# Fitting a helical minibinder to an acidic site on a DUF3558 protein

The chemical problem at this site was how to cover a small amount of nonpolar surface surrounded by charge. The target, a DUF3558 domain-containing protein from Asticcacaulis, presented a phenylalanine and loop prolines among many carboxylates and an arginine, and charged groups are costly to take out of water without a partner. All structures and outcomes described here are a structural model's predictions, plausible but unverified by experiment.

Target sequence: MQSAEPAGRQSRYTSLTDCTTTLSKPDEAGYRASDCPGVDGFAVQKIEADGRENLAIQPPKDRSHSLRLPEYGSGGFSALGEQIEWRGEPGASPDALIVRYKVVEKAETPERWTSYLIVASLQATPCVVAKIPPGPHQNDEARRAADDTMRCIAP

Starting binder, 63 residues: NEKIIKSIKWYESKIKFYSLRIKELKKKKNSNSEEAKKLIKEYEMVKEWYRKKIKELEKLLKQ

Here is the predicted structure of the unmutated complex.
Amino acid sequence: MQSAEPAGRQSRYTSLTDCTTTLSKPDEAGYRASDCPGVDGFAVQKIEADGRENLAIQPPKDRSHSLRLPEYGSGGFSALGEQIEWRGEPGASPDALIVRYKVVEKAETPERWTSYLIVASLQATPCVVAKIPPGPHQNDEARRAADDTMRCIAP
Amino acid sequence: NEKIIKSIKWYESKIKFYSLRIKELKKKKNSNSEEAKKLIKEYEMVKEWYRKKIKELEKLLKQ
Repeated sequence: MQSAEPAGRQSRYTSLTDCTTTLSKPDEAGYRASDCPGVDGFAVQKIEADGRENLAIQPPKDRSHSLRLPEYGSGGFSALGEQIEWRGEPGASPDALIVRYKVVEKAETPERWTSYLIVASLQATPCVVAKIPPGPHQNDEARRAADDTMRCIAP
Repeated sequence: NEKIIKSIKWYESKIKFYSLRIKELKKKKNSNSEEAKKLIKEYEMVKEWYRKKIKELEKLLKQ
């Protein structure tokens, strides 16, 4: 159960598993594109290719922007978690999102994941602003990064 | 030929990765859904595509 934050920001969640495949090309390195639920007119596309997953975000009245998530992995296989957490002020459009991004750091052991939280800003052109490694405060750190004004980070 | 062997190992890793994803899909509550069945079938096709790539590379090693 997610509680509201009385004087501050709030989270809404959408599924990355209840998506509709719009294009599938198994003979092109397993390419797959799917439309997933968004909020407040934000469109979400999940893209899978060559054992790596990515998101493209289309803000209202704008074009689609790739978050380029595979570039923030260590060149390994990757998969998205089951939900997007959208952060913002109550009654306003979201200004950040958080998503789990699991990375296989060594291709020889594809059963071993490092489970990062990726934080992206939606205030301007969508971009990654933080990659939070596992730890006892991972969720708090991700929400703090989502609530701060942070610059896009290089991959 | 070391470059070819490395490519074969890379494709083998991809096959293993997709096999794990299929196993994971089969464990979920909705594993019998038409969506899950279709995705599993597509992942099997991707694995077969990688197997064909390995066979092509193995032919180059024998030349």

Each design was made from, and compared with, the best one so far, called the incumbent.

## K14L + R21E

In the binder's first helix, Lys14 formed a salt bridge with target Asp50 and lay against Phe77, while Arg21 paired with target Glu48 and Glu53. Substituting both was predicted to be severely damaging. The model could not place the binder reliably. A carboxylate facing two glutamates was a plausible cause, though its effect could not be separated from the leucine's.

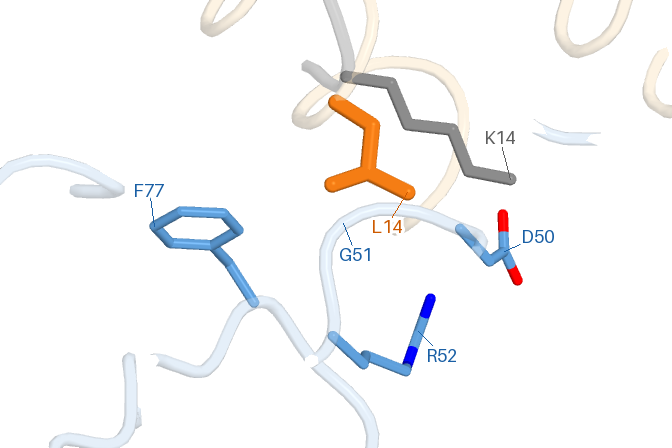
K14L near target Asp50, Gly51, Arg52 and Phe77, with the old side chain gray, the new one orange and target residues blue. In every panel, a dashed line is a polar contact in that particular model; the text follows the consensus of the predictions, so the two can differ.

## F17Y + Y18K + E42M

Binder Phe17 sat among target Gly51, Phe77, Pro110 and Trp113, and Tyr18 hydrogen-bonded to the target's Gly51 backbone. On the second helix, Glu42 engaged target Ser24 and Arg32. This design was expected to be a much weaker binder. No dependable arrangement emerged, so the loss could not be traced to one substitution.

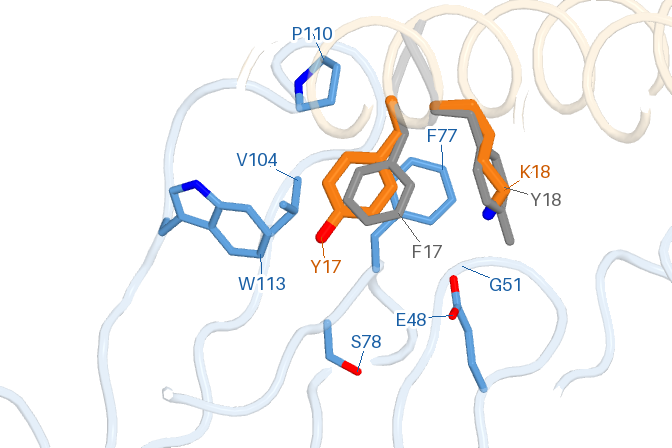
F17Y and Y18K laid onto the earlier design's pose, near target Gly51, Phe77, Pro110 and Trp113.

## R21E + E42Q + W49R

Binder Arg21 and Glu42 each faced opposite charges, and Trp49 rested on target Asp27, hydrogen-bonding to its backbone. The prediction was again heavy damage. The binder's position became uncertain, perhaps because reversing one charge and neutralizing another removed salt bridges from both helices.

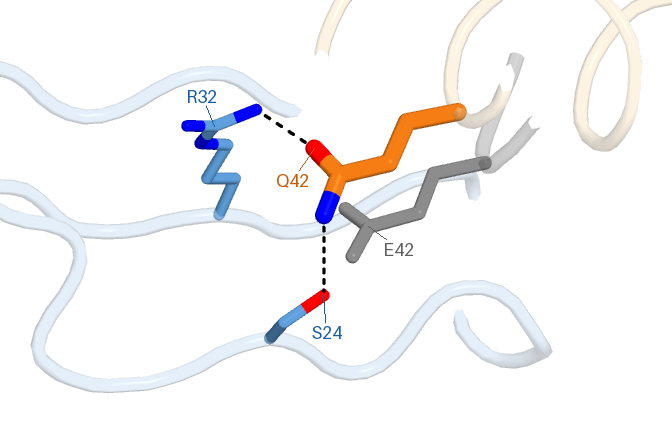
E42Q beside target Ser24 and Arg32.

## Y50M

Binder Tyr50 hydrogen-bonded to target Asp50. Methionine was predicted to be tolerated, without displacing the incumbent. It made no persistent contact, suggesting that this hydrogen bond contributed little.

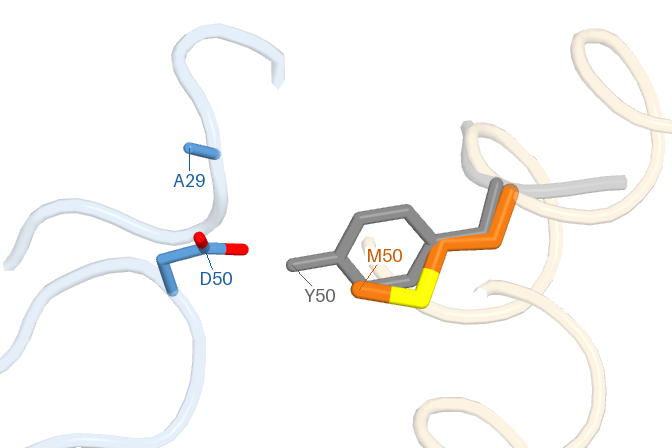
Y50M near target Ala29 and Asp50.

## S13Y

Binder Ser13 touched target Phe77 and Ala107 and hydrogen-bonded to the latter's backbone. With tyrosine there, the design was expected to be a stronger binder, and it became the incumbent. The ring gave up the hydrogen bond but kept both neighbors and reached target Glu108. Binder Lys14 also settled against target Asp50, and Arg21 gained a hydrogen bond to the target's Ser78 backbone. Broader coverage probably outweighed the lost bond.

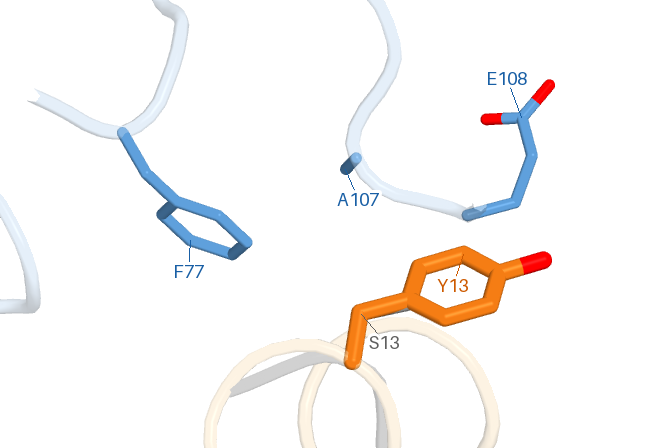
S13Y with target Phe77, Ala107 and Glu108.

## Y13F + L20A + E42M

Binder Tyr13 covered target Phe77, Ala107 and Glu108, Leu20 leaned on target Pro110 and Glu111, and Glu42 held target Ser24 and Arg32. Predicted binding was far weaker after the three substitutions. Without a trustworthy model of the complex, the missing hydroxyl, shortened side chain and lost charge could not be weighed separately.

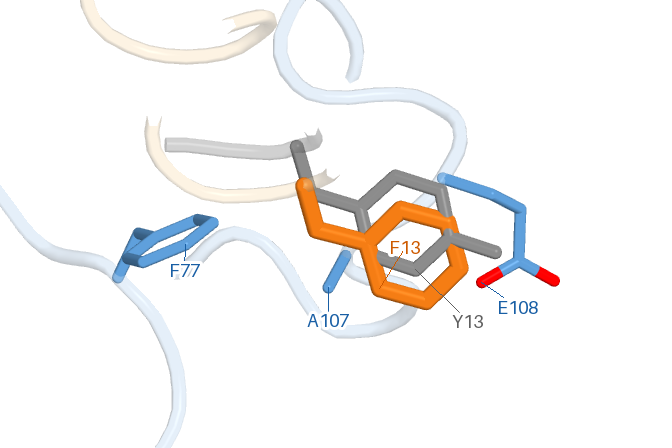
Y13F beside target Phe77, Ala107 and Glu108.

## Y13K + K16Y + Y43H

Along with Tyr13, this design replaced binder Lys16, which touched target Pro110 and paired with Glu111, and binder Tyr43, which lay against and hydrogen-bonded to target Glu48. The combination was predicted to be very damaging.

Lys13 formed a salt bridge with target Glu108 but left Phe77, Tyr16 kept only target Pro110, and His43 merely grazed target Arg32 and Glu48. Binder Tyr18 gained a hydrogen bond to target Glu48, while binder Lys28 and Leu39 lost target Glu82 and Arg32, respectively. The new polar contacts apparently could not repay such widespread losses.

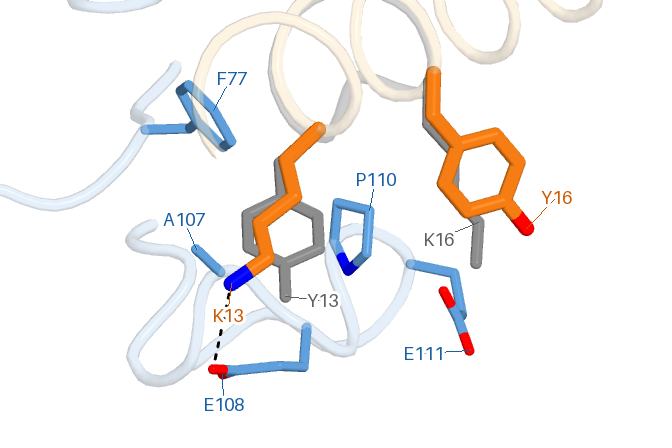
Y13K and K16Y with target Phe77, Ala107, Glu108, Pro110 and Glu111.

## Y43E

Here binder Tyr43, the partner of target Glu48, changed alone. A weaker binder was expected. Glu43 formed a salt bridge with target Arg32 but also sat near the like charge of Glu48. Binder Arg21 lost its links to target Glu53 and Ser78 and approached Arg32, and binder Lys14 no longer nestled against target Asp50. The added acid probably unsettled the surrounding charge network.

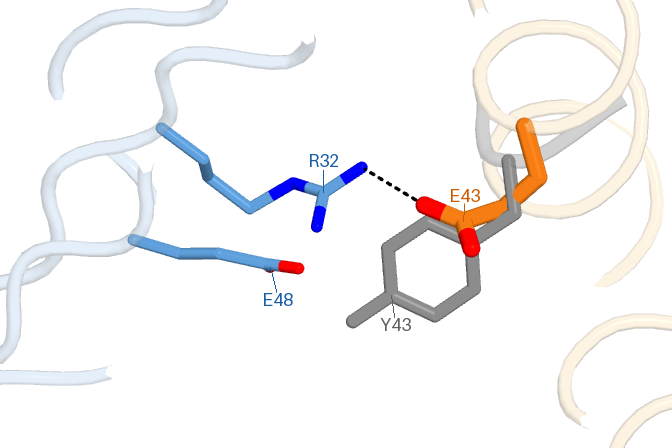
Y43E with target Arg32 and Glu48.

## E42S

Binder Glu42 made a hydrogen bond with target Ser24 and a salt bridge with Arg32. Shortening it to serine was predicted to be damaging. Only a hydrogen bond to target Arg32 remained, so the glutamate's charge, reach or both seemed to matter.

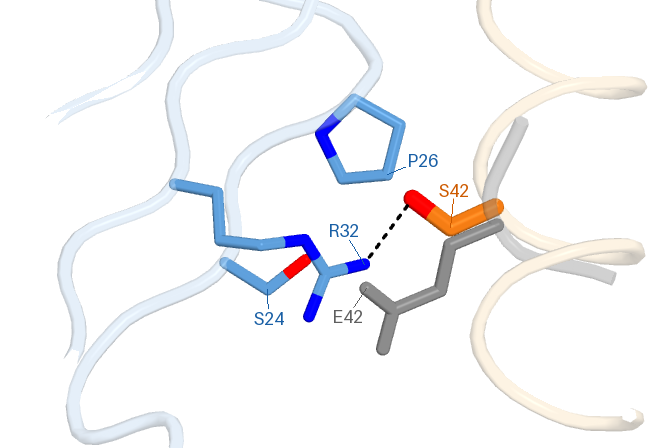
E42S near target Ser24, Pro26 and Arg32.

## Y11L + Y13I

Binder Tyr11 had no lasting contact with the target, whereas Tyr13 spanned target Phe77, Ala107 and Glu108. The pair of substitutions was expected to weaken binding. Leu11 stayed uninvolved, and Ile13 fell short of target Glu108. Binder Trp10 also lost target Phe77, and binder Phe17 lost target Val104. A branched side chain may have fitted less well than a flat ring, although Y11L could have contributed.

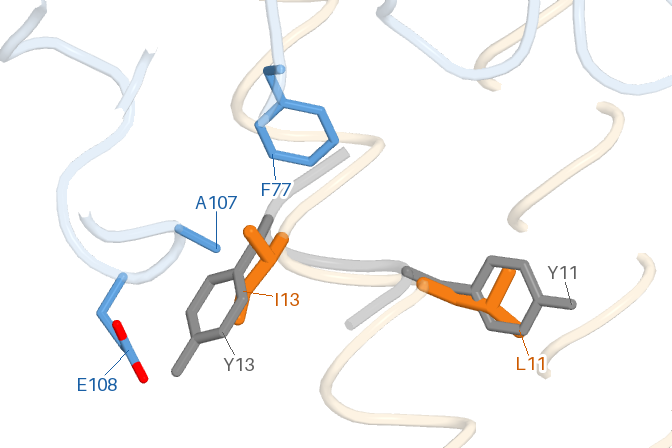
Y13I and Y11L with target Phe77, Ala107 and Glu108.

## Y13L + Y18L

Leucines replaced binder Tyr13, over target Phe77 and the neighboring loop, and binder Tyr18, bonded to the target's Gly51 backbone. The result was expected to be a weaker binder. Leu13 retained target Ala107 and Glu108 but missed Phe77, Leu18 found no regular partner, and binder Trp49 lost target Ala29. Either missing tyrosine could have been responsible.

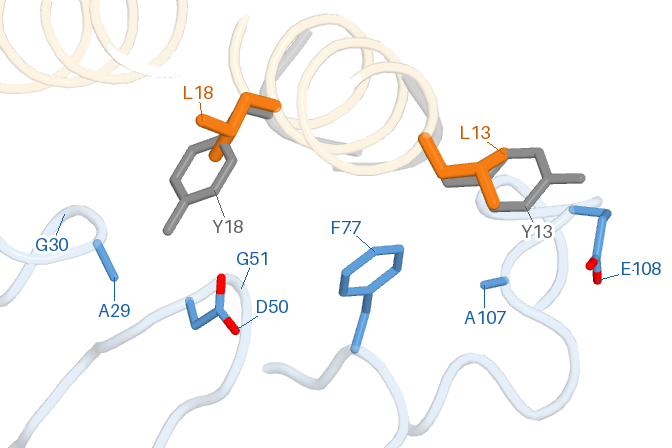
Y13L and Y18L with target residues including Gly51, Phe77, Ala107 and Glu108.

## W10D + R21K

Binder Trp10 rested on target Phe77 and Ala107. Binder Arg21 paired with target Glu48 and Glu53 and reached the Ser78 backbone. Together the substitutions were predicted to be advantageous, and both were carried forward. Asp10 made no sustained contact, while Lys21 kept the salt bridges without the backbone bond. The contacts did not explain the gain, but lysine appeared sufficient for the acidic pair.

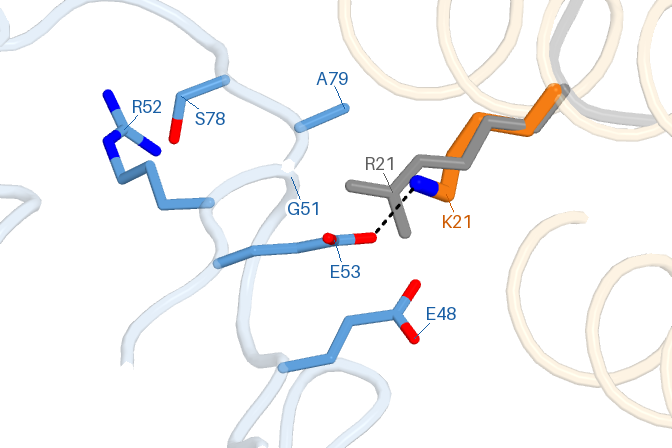
R21K with target residues including Glu48, Glu53 and Ser78.

## L39K

Binder Leu39 lay against target Arg32. Lysine in its place was predicted to be damaging. It preserved that contact but came close to target Lys46, making repulsion between positive charges the likely cost.

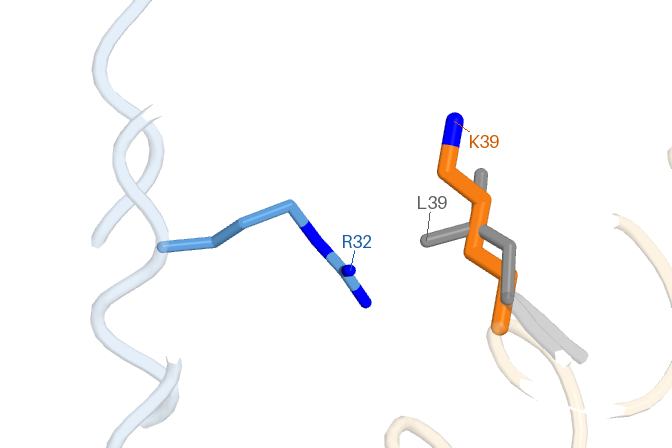
L39K beside target Arg32.

## K14A + E34K + V46T

Binder Lys14 touched target Phe77 and paired with Asp50, close to the positive Arg52. Binder Glu34 had no stable target contact, and Val46 met target Pro26 and Gly30. Expected to be a stronger binder, this design became the incumbent.

Ala14 still touched target Phe77, and Lys34 remained unengaged. Thr46 kept target Gly30 and hydrogen-bonded to the Pro26 backbone, adding a polar contact with a side chain about the size of valine. That bond or relief of repulsion near target Arg52 may have helped, but neither was tested alone.

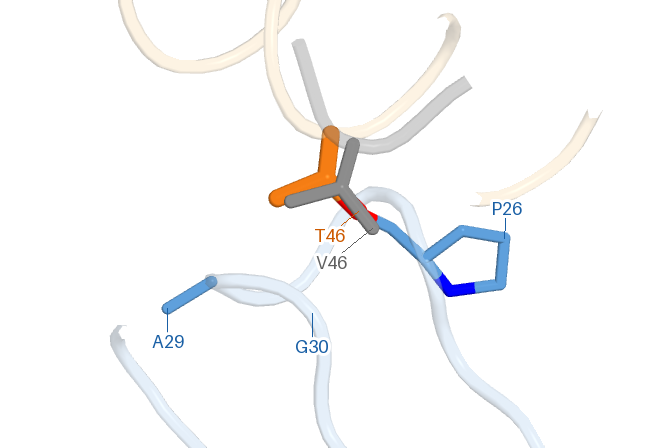
V46T with target Pro26, Ala29 and Gly30.

## E35K

Binder Glu35 had no consistent partner on the target. Reversing its charge was predicted to be neutral, and the substitution was not kept. Lys35 hydrogen-bonded to the backbone of target Cys19, a peripheral contact that seemed to be worth little.

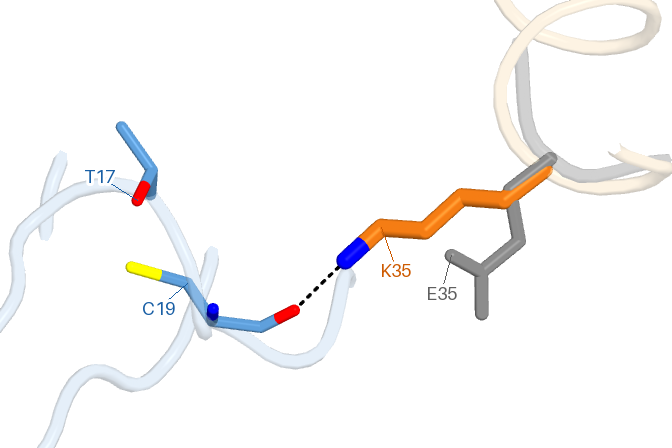
E35K near target Thr17 and Cys19.

## K3E + A36N + W49A

Binder Lys3 and Ala36 made no regular target contacts, while Trp49 covered target Asp27 and Ala29 and bonded to the Asp27 backbone. Predicted binding was essentially unchanged, and the incumbent stayed. Glu3 and Asn36 remained unengaged, Ala49 still touched target Asp27, and binder Tyr50 picked up target Ala29. The large indole therefore looked dispensable in this setting.

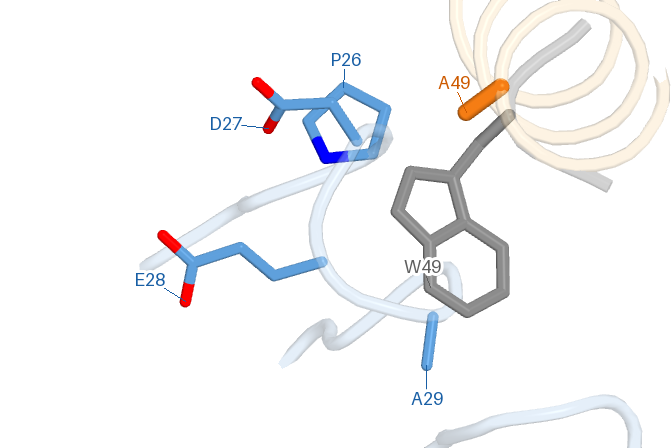
W49A beside target Pro26, Asp27, Glu28 and Ala29.

## Y13H + F17Y

Binder Tyr13 covered target Phe77, Ala107 and Glu108, and binder Phe17 contacted target Gly51, Phe77, Val104 and Pro110. These exchanges were predicted to be tolerated, and were not adopted. Both new rings kept those neighbors, and Tyr17 added a hydrogen bond to the target's Ser78 backbone. Binder Lys16 traded its salt bridge with target Glu111 for a bond to the Glu108 backbone. Conserved aromatic packing probably accounted for the similar outcome.

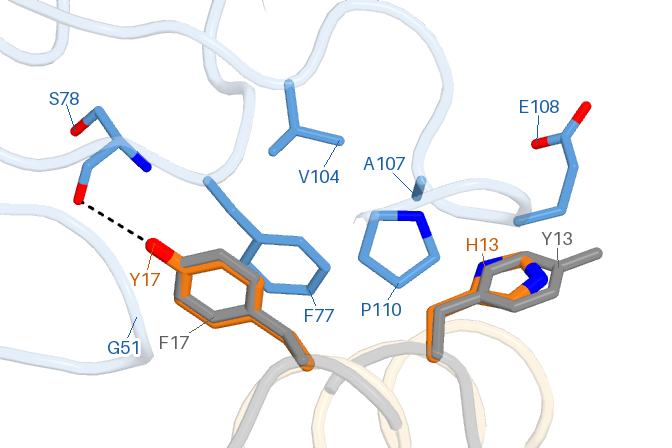
F17Y and Y13H with target residues including Phe77, Ser78, Val104, Glu108 and Pro110.

## E42L + Y43R + Y50R

Binder Glu42 contacted target Ser24, Pro26 and Arg32, while binder Tyr43 and Tyr50 hydrogen-bonded to target Glu48 and Asp50, respectively. A far weaker binder was expected from this combination. Arg43 formed salt bridges with target Glu48 and Glu53, Arg50 engaged target Asp50 and the Ala29 backbone, and binder Thr46 bonded to the target's Gly30 backbone. However, Leu42 touched only target Ser24, leaving target Arg32 without its acidic partner and near binder Arg43. That imbalance may have outweighed the additions.

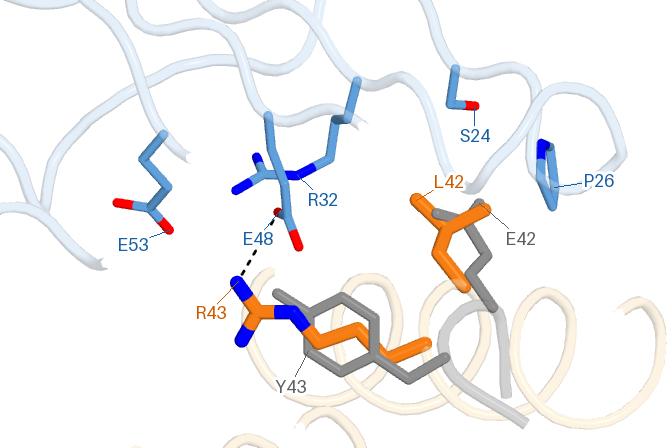
E42L and Y43R with target Ser24, Pro26, Arg32, Glu48 and Glu53.

## W10D + S13Y + K14A + R21K + E34K + V46T

The best design overall carried these six substitutions. It had a confidently modelled interface and was expected to be a much stronger binder than the starting sequence.

Final binder: NEKIIKSIKDYEYAIKFYSLKIKELKKKKNSNSKEAKKLIKEYEMTKEWYRKKIKELEKLLKQ

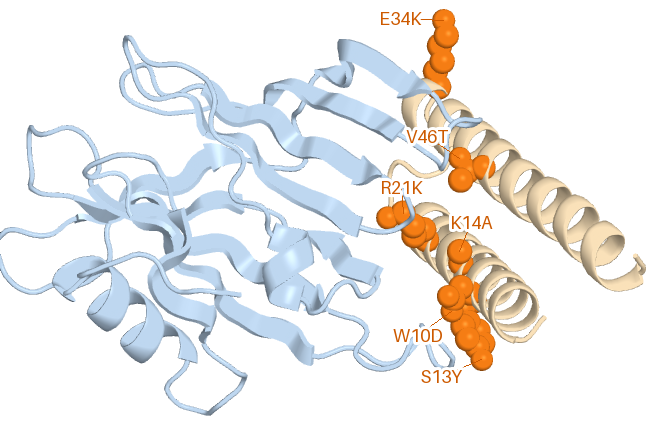
The whole final complex, with the target pale blue, the binder pale orange and side chains that differ from the start as orange spheres.

## What the target wanted from a binder

On the first helix, the predictions favored aromatic rings at binder positions 13 and 17, covering target Phe77 and the loop from Val104 to Pro110. Designs with aliphatic residues or lysine at 13 fared worse, always alongside other substitutions, and phenylalanine there did not rescue L20A + E42M. Binder Lys16, Tyr18 and Leu20 flanked this patch, though none was tested alone. Alanine sufficed at 14, and tryptophan was not required at 10.

Among the polar contacts, the predictions favored a positive side chain at binder position 21 for target Glu48 and Glu53, glutamate at 42 for target Ser24 and Arg32, and tyrosine at 43 for target Glu48. Threonine at 46 appeared to suit the target's Pro26 backbone, while binder positions 35, 49 and 50 allowed some variation.

They disfavored an acid at binder position 43, lysine at 39 and loss of the carboxylate at 42, as well as the combinations containing R21E. A new salt bridge was no guarantee of better predicted binding, especially when it placed the side chain beside a like charge.